Nanobody variants against exodeoxyribonuclease III

The target, exodeoxyribonuclease III from Actinomycetota: MRLATWNVNSLKVRQERVEEWLAQVEPDIVCLQETKLADAAWPAMSFSALGYDSVHHGQGQWNGVAILSKVGLDDPVANFADGGEPDVDARVVAATCGGIRVTSVYVPNGRALDHEHYQYKLQWLDRLAGQLSDSGSADDPMVIAGDFNIAPYDDDVYDPGKFVDATHTSEPERQRITAFGDWGLHDLVRDHVGTGNVYSWWDYRRGDFHEGRGMRIDLVLATLPVAERVEWAIIDRNARKGKLPSDHAPVVVDLRD

The starting nanobody, numbered sequentially along its chain: EVQLVESGGGVVQPGGSLRLSCAASGFTLGDYAMYWYRQAAGIERELIAAIGTSGSTFYVDSVKGRFTISRDNSENTMYLQMNSLRAEDTGLYYCARVRRYRDELVDPNDSGSWGQGTLVTVSS

A model of the two together, with the target as the first chain:
Amino acid sequence: MRLATWNVNSLKVRQERVEEWLAQVEPDIVCLQETKLADAAWPAMSFSALGYDSVHHGQGQWNGVAILSKVGLDDPVANFADGGEPDVDARVVAATCGGIRVTSVYVPNGRALDHEHYQYKLQWLDRLAGQLSDSGSADDPMVIAGDFNIAPYDDDVYDPGKFVDATHTSEPERQRITAFGDWGLHDLVRDHVGTGNVYSWWDYRRGDFHEGRGMRIDLVLATLPVAERVEWAIIDRNARKGKLPSDHAPVVVDLRD
Amino acid sequence: EVQLVESGGGVVQPGGSLRLSCAASGFTLGDYAMYWYRQAAGIERELIAAIGTSGSTFYVDSVKGRFTISRDNSENTMYLQMNSLRAEDTGLYYCARVRRYRDELVDPNDSGSWGQGTLVTVSS
């Protein structure tokens, strides 16, 4: 069983690229982020023609998350399902795929440490953690995959000295990733790739992609029943080649059946 | 001591073939996910192929259909068969071991091991 996550930075722009990638890599489950589509504009029939059931949670030109599956897509839930008010942004969707509870996330980017969006990011992460602990167990097969907008460790950025007092690398953000780990989620890519210069995002600035000036902010977090099935985990940097790529590369994990 | 030694690199014409070897010592190769990476001048190392403990494989689009990753657990050696070589395949080729999570907790700070690299030059 093959699972992937990809921040596509507008599906309207990248739909053909995504469809070509699906045909080449043949994932069974895909988490998408930054679709930038309203739900009414979600191209469900295009993905169905490729053999994927789908669920989408979108709000138009901002945000948007989806799950695609060839292995069943049951009990879809858009937004938080903790009894509170829905988040105003379309940043989380969950479904059961192939016996795994899969959640696609687009975590707020935080903008700057003194910005209100940073506090929203921390509260959003705390809300996700609360929902996880209230609705599941670390003994259940679960995956949370997507763009976390957090580089968990200093070797997840190309130059840690350039990120002092920055979003994505701040202690409060990293503490939330640590808390997911303490609850029972394993970082599958971190566990299965070599250290140093393994990134999932590079700025569109000239040279950053080629020179390895990136960050690893796209994560696949999984409970032990999933983590112990991992055969390999990779970041497909090659998917950024060619015309009009996303600023993110897809992350791919292969699981024993 | 964990050690990986790449060999089989060389100079080849476009359309030619090479077989790279990655000899492992200090660990059992069949217990780990194994990877081939390449590095062209001025570019970071990029994944090109992976093989899992059950023999599941991945290839990046640019090499799929031309390259084959394999291993011989009895020789504790991994291979990369490279066919239909192109100029853009020129670079240093590294094999890598990544710490394998089996049925136990994995230390997320543990790093994989890298070999020294073997140079492949495809020139007309």

Every structure and binding effect described here was computed, not measured.

The first step made the replacements Y35I and F58L in the starting binder, the initial template. Both old rings lay against target Trp232 and Ile234, and Tyr35 hydrogen-bonded to the backbone of target Ala233. Grafting the pair onto the template greatly loosened its predicted grip. No reliable pose emerged, perhaps because aliphatic side chains covered this hydrophobic patch poorly.

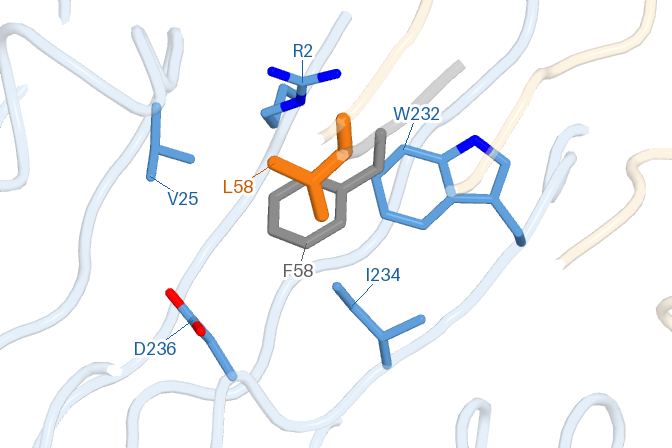
F58L near target Val25, Trp232 and Ile234, with the old side chain gray, the new one orange and target residues blue. Dashes in these pictures mark polar contacts in a single prediction; the discussion ignores those that don't recur across predictions.

Next came S56W and R99S. Ser56 hydrogen-bonded to target Asp254, while Arg99 grazed target Asp191 and His192. This binder was predicted to underperform the template badly. It could not be placed with confidence; an indole may have been too large for the serine's polar site.

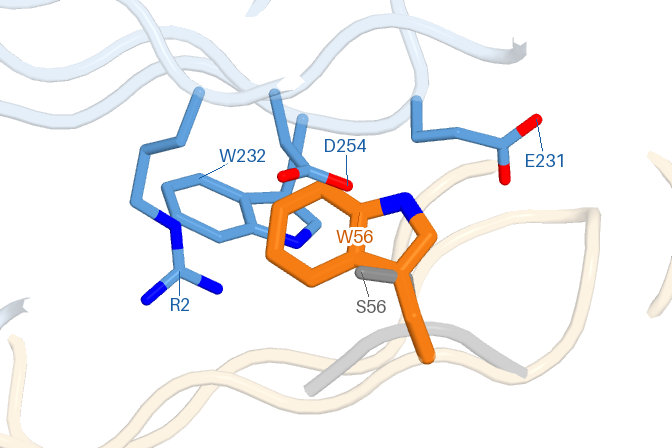
S56W laid onto the template's pose, near target Trp232 and Asp254.

R100V and D103T changed CDR3, where Arg100 brushed target His192 and Asp103 sat near the like charge of target Glu228. With both installed, the binder was expected to be roughly equivalent, and the template stayed. Val100 skimmed target Asp191 and Thr103 had no steady partner. Any relief of repulsion may have been offset by packing lost elsewhere.

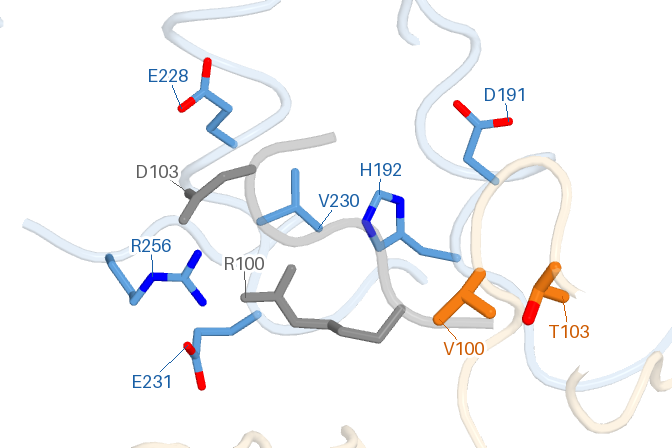
R100V and D103T near target Asp191, His192 and Glu228.

T57S and F58S altered CDR2, where the Thr57 backbone bonded to target Arg2 and Phe58 covered target Val25, Trp232, Ile234 and Asp236. Computed binding strength was far below the template's, with no dependable pose. Serine can make the same backbone bond, so the missing ring was the likelier cause.

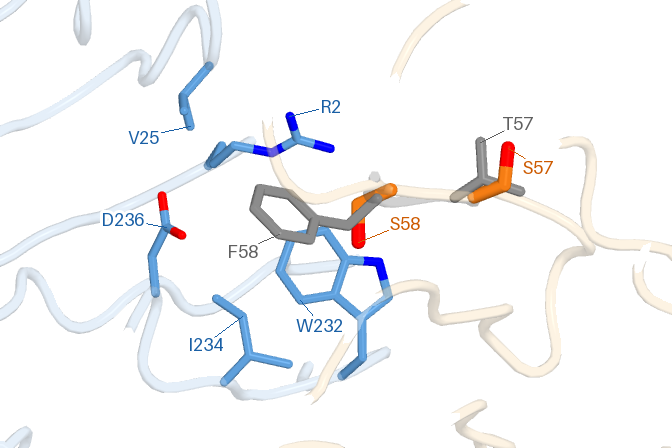
T57S and F58S laid onto the template's pose, near target Arg2, Trp232 and Ile234.

The fifth step combined R100W and Y101R. Arg100 had little contact, whereas Tyr101 rested against target His192, Leu224, Ala227 and Glu228. Adding the pair greatly tightened the modelled grip, and this became the template. In a shifted pose, Trp100 lay against target Asp155, Arg190, Val193 and Val198 and hydrogen-bonded to that aspartate, while Arg101 had no stable contact. Binder Tyr35 and Tyr37 also reached the target loop from Val193 to Gly196. The indole, a broad nonpolar face with one donor, plausibly suited this mixed surface, although neither replacement was tested alone.

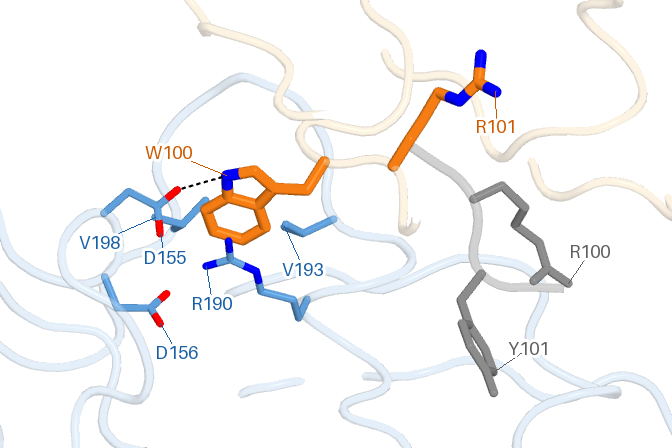
R100W and Y101R, with the old binder laid onto the new pose, near target Asp155, Arg190, Val193 and Val198.

F58L was then paired with R102N. Phe58 still covered target Val25, Trp232 and Ile234, and Arg102 now formed a salt bridge with target Asp191. The variant fell far short of the template in predicted binding and had no convincing pose. Asparagine cannot keep the salt bridge, but every variant lacking Phe58 fared poorly, suggesting that the ring mattered.

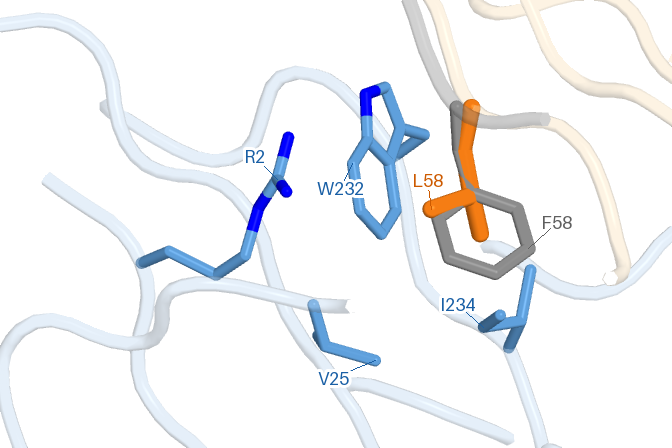
F58L near target Val25, Trp232 and Ile234.

T53S and V98S followed. Thr53 hydrogen-bonded to target Glu231 and Arg256, and Val98 leaned on target His192. With both serines in place, the binder was predicted to be about as good, and the template was retained. The pose shifted; Ser53 kept only its backbone bond to target Glu231, while Ser98 added a hydrogen bond to target His192. Gains and losses may have cancelled.

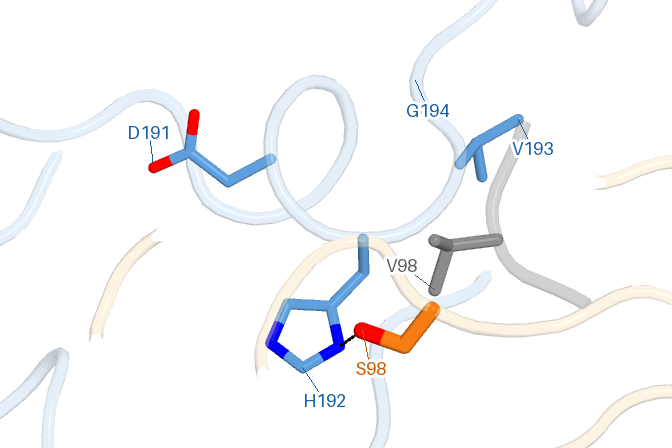
V98S near target His192 and Val193.

The eighth step tried T53R and R99P. Thr53 held target Glu231 and Arg256, while Arg99 now paired backbones with target Val193 and lay along target Thr195 and Val198. Modelled affinity dropped far below the template's. The pose moved, Arg53 sat near the like charge of target Arg256, and Pro99 kept just a backbone bond, to target His192. Both repulsion and proline's missing amide hydrogen could have contributed.

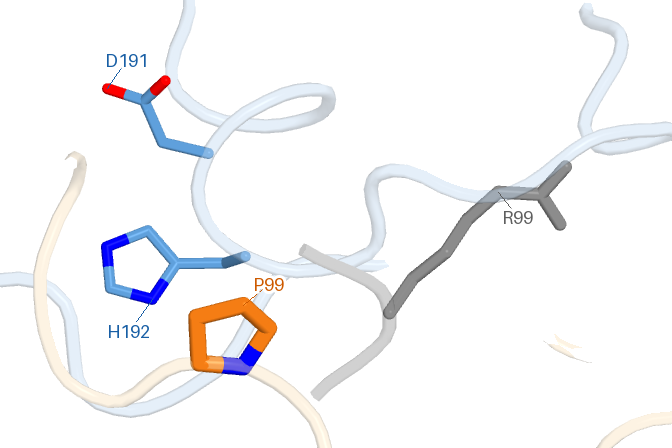
R99P, with the old binder laid onto the new pose, near target Asp191 and His192.

T53R was also combined with R102G, replacing the partners of target Glu231 and Asp191, respectively. Introducing them sharply weakened the predicted hold. In an altered pose, Arg53 again faced target Arg256, and Gly102 merely skimmed target Ala227 and Glu228. Repulsion and the lost salt bridge were both plausible causes.

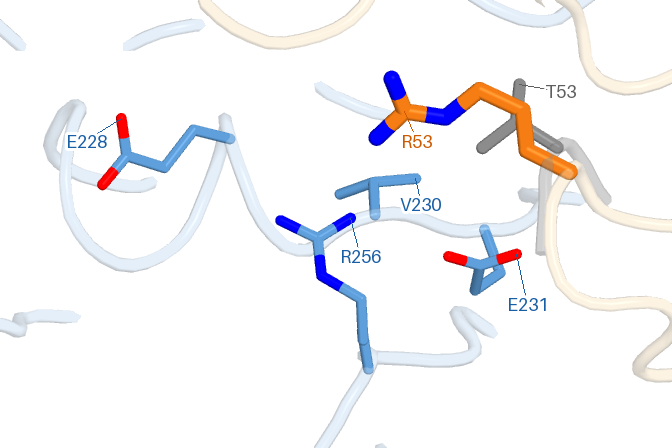
T53R near target Glu231 and Arg256.

S56W and W100H came next. Ser56 bonded to target Trp232 and Asp254, and Trp100 spanned the target surface between Asp155 and Val198. This binder was computed to trail the template by a wide margin, with no trustworthy pose. Crowding at position 56 would fit both S56W variants, though histidine also offered less packing surface than tryptophan.

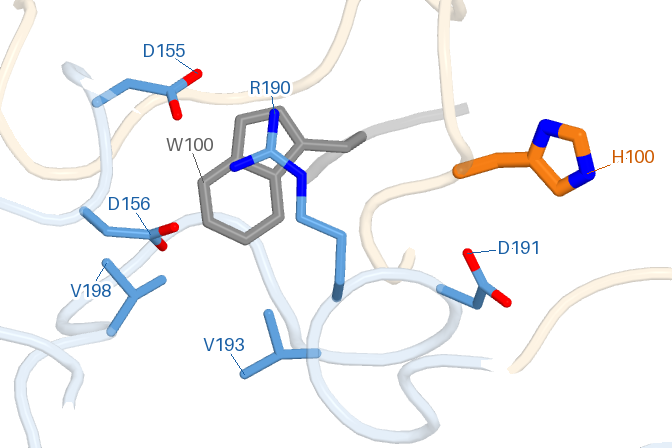
W100H laid onto the template's pose, near target Asp155, Arg190 and Val198.

The eleventh step made T53I and R97F. Thr53 bonded to target Glu231 and Arg256, and the Arg97 backbone to target Thr195. With these installed, the binder was expected to be much inferior. Ile53 retained only its backbone bond, Phe97 found no steady partner, and binder Tyr35 and Tyr37 lost contacts with the target's Val193 loop. Since the Ser53 variant had tolerated losing the same side-chain bonds, nonpolar bulk at 53 or disturbed loop contacts seemed the better explanation.

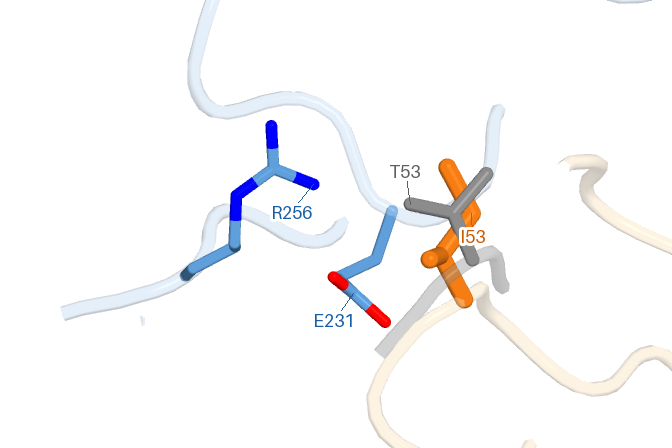
T53I near target Glu231 and Arg256.

Y35R was then tried with G55A. Tyr35 bonded to the backbones of target His192 and Ala233 and touched target Val193, Gly194 and Ile234; Gly55 hardly reached target Glu231. Predicted binding strength was much lower than the template's, and the pose was unresolved. A flexible, charged arginine probably could not bridge the target's loop and strand as tyrosine had.

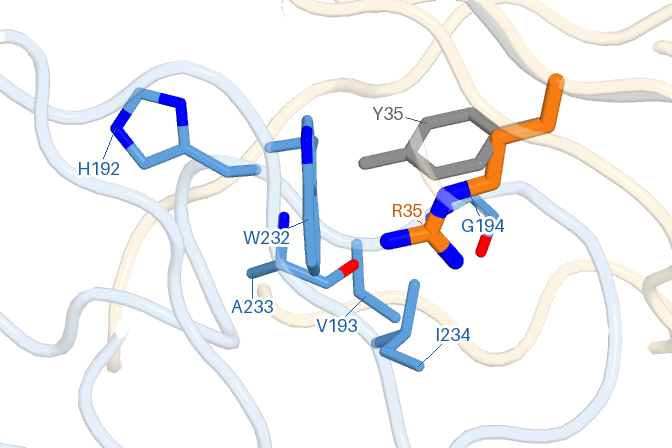
Y35R laid onto the template's pose, near target His192, Ala233 and Ile234.

G55N and A96G changed two peripheral residues, Gly55 grazing target Glu231 and Ala96 grazing target Thr195. Grafting them on improved the predicted grip, and this variant became the template. Asn55 and Gly96 touched the same partners just as lightly, so the contacts did not explain the gain.

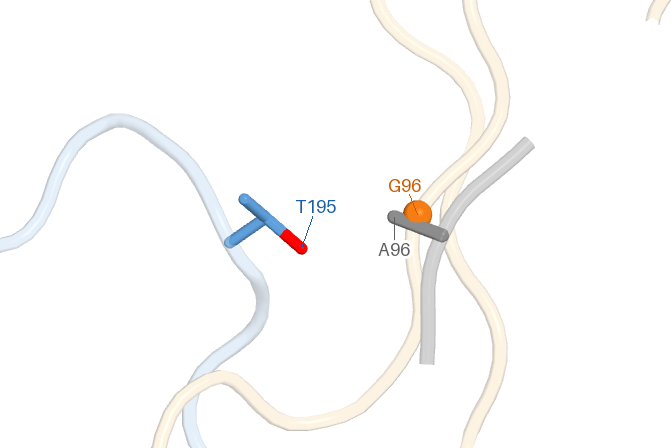
A96G near target Thr195.

The fourteenth step paired T53I with G96R. Thr53 bonded to target Glu231, and Gly96 sat at the edge of target Thr195. The resulting binder was predicted to lag far behind the template. Ile53 lost the side-chain bond. Arg96 reached the backbones of target Val193 and Thr195, but the pose shifted and binder Ala33 and Tyr35 lost contacts. The arginine's new bonds may have come at the expense of the wider fit.

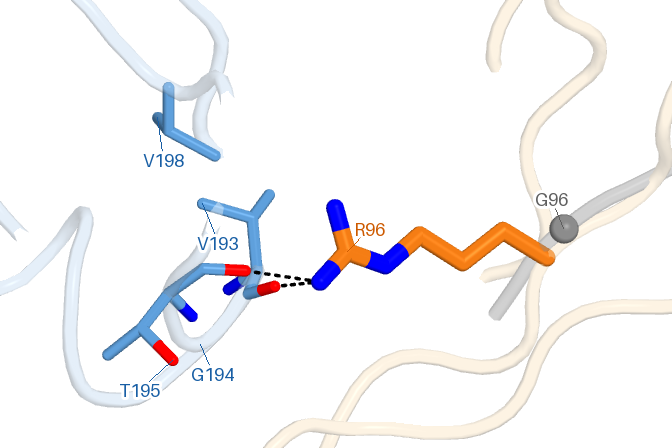
G96R near target Val193 and Thr195.

Y35W and R99K followed. Tyr35 bridged the target's Val193 loop and Trp232 strand, and Arg99 lay along target Val193, Thr195 and Val198. So modified, the binder was expected to be far poorer. In a shifted pose, Trp35 touched only target Ala233 and Ile234, without hydrogen bonds, and Lys99 just brushed target Asp191 and His192. Conserving aromaticity and charge was apparently not enough.

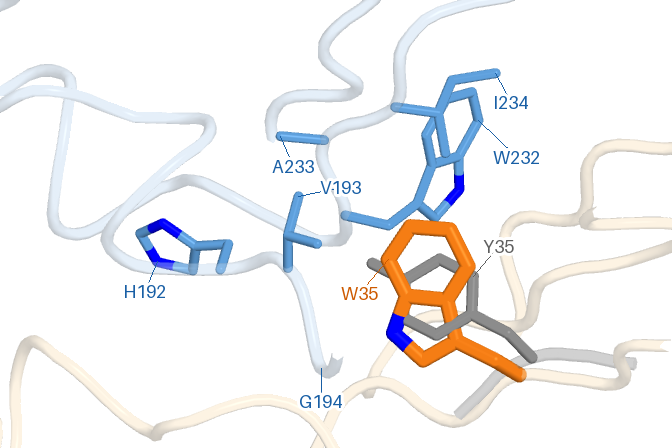
Y35W near target His192, Ala233 and Ile234.

N55G was then combined with R99L. Asn55 skimmed target Glu231, while Arg99 bonded to the backbones of target Val193 and Thr195. Computed affinity was far lower than the template's. Gly55 remained peripheral. Leu99 kept the backbone pairing with target Val193 but lost the bond to Thr195 and the contact with Val198, and framework bonds to target Gly196 and Asn197 disappeared. Arginine's reach and polar tip probably helped secure this loop, though the reversion at 55 may also have counted.

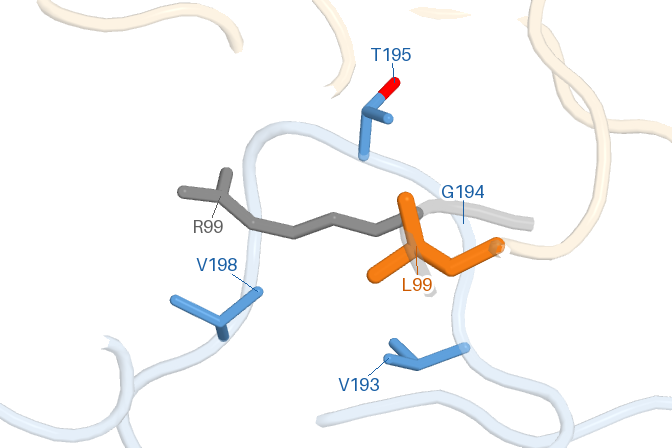
R99L near target Val193, Thr195 and Val198.

The best design overall carried G55N, A96G, R100W and Y101R. It was predicted to bind far better than the start, with a confidently modelled interface.

Its sequence: EVQLVESGGGVVQPGGSLRLSCAASGFTLGDYAMYWYRQAAGIERELIAAIGTSNSTFYVDSVKGRFTISRDNSENTMYLQMNSLRAEDTGLYYCGRVRWRRDELVDPNDSGSWGQGTLVTVSS

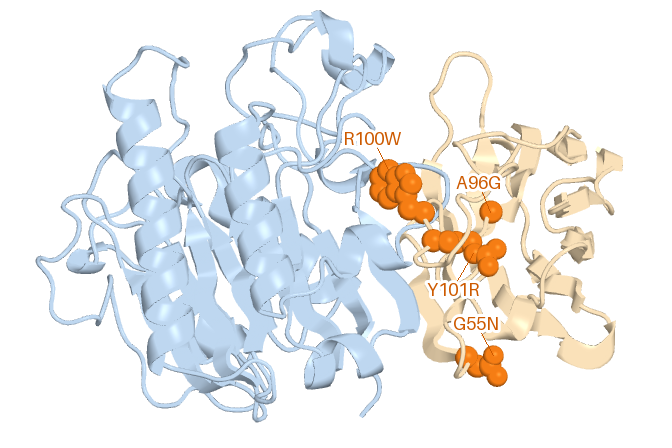
The final complex, with the target pale blue, the binder pale orange and side chains that differ from the start as orange spheres.

The predictions favored a binder that held two neighboring target surfaces. Along the target strand from Glu231 to Ile234, they preferred binder Phe58 over the hydrophobic side chains, with small hydroxyl-bearing residues at 53 and 56 beside target Glu231 and Asp254. Around the target's Val193 loop, they favored binder Trp100 and Arg99, supported by Tyr37 and the Arg97 backbone, while Tyr35 joined the two surfaces through its ring and hydroxyl. Binder Asn55 and Gly96 were favored together, for unclear reasons. Because all replacements came in pairs, individual preferences remained inferences, but the predictions argued against bulk at binder positions 53, 56 and 96, positive charge beside target Arg256, and even conservative substitutes for binder Tyr35, Phe58, Arg99 and Trp100.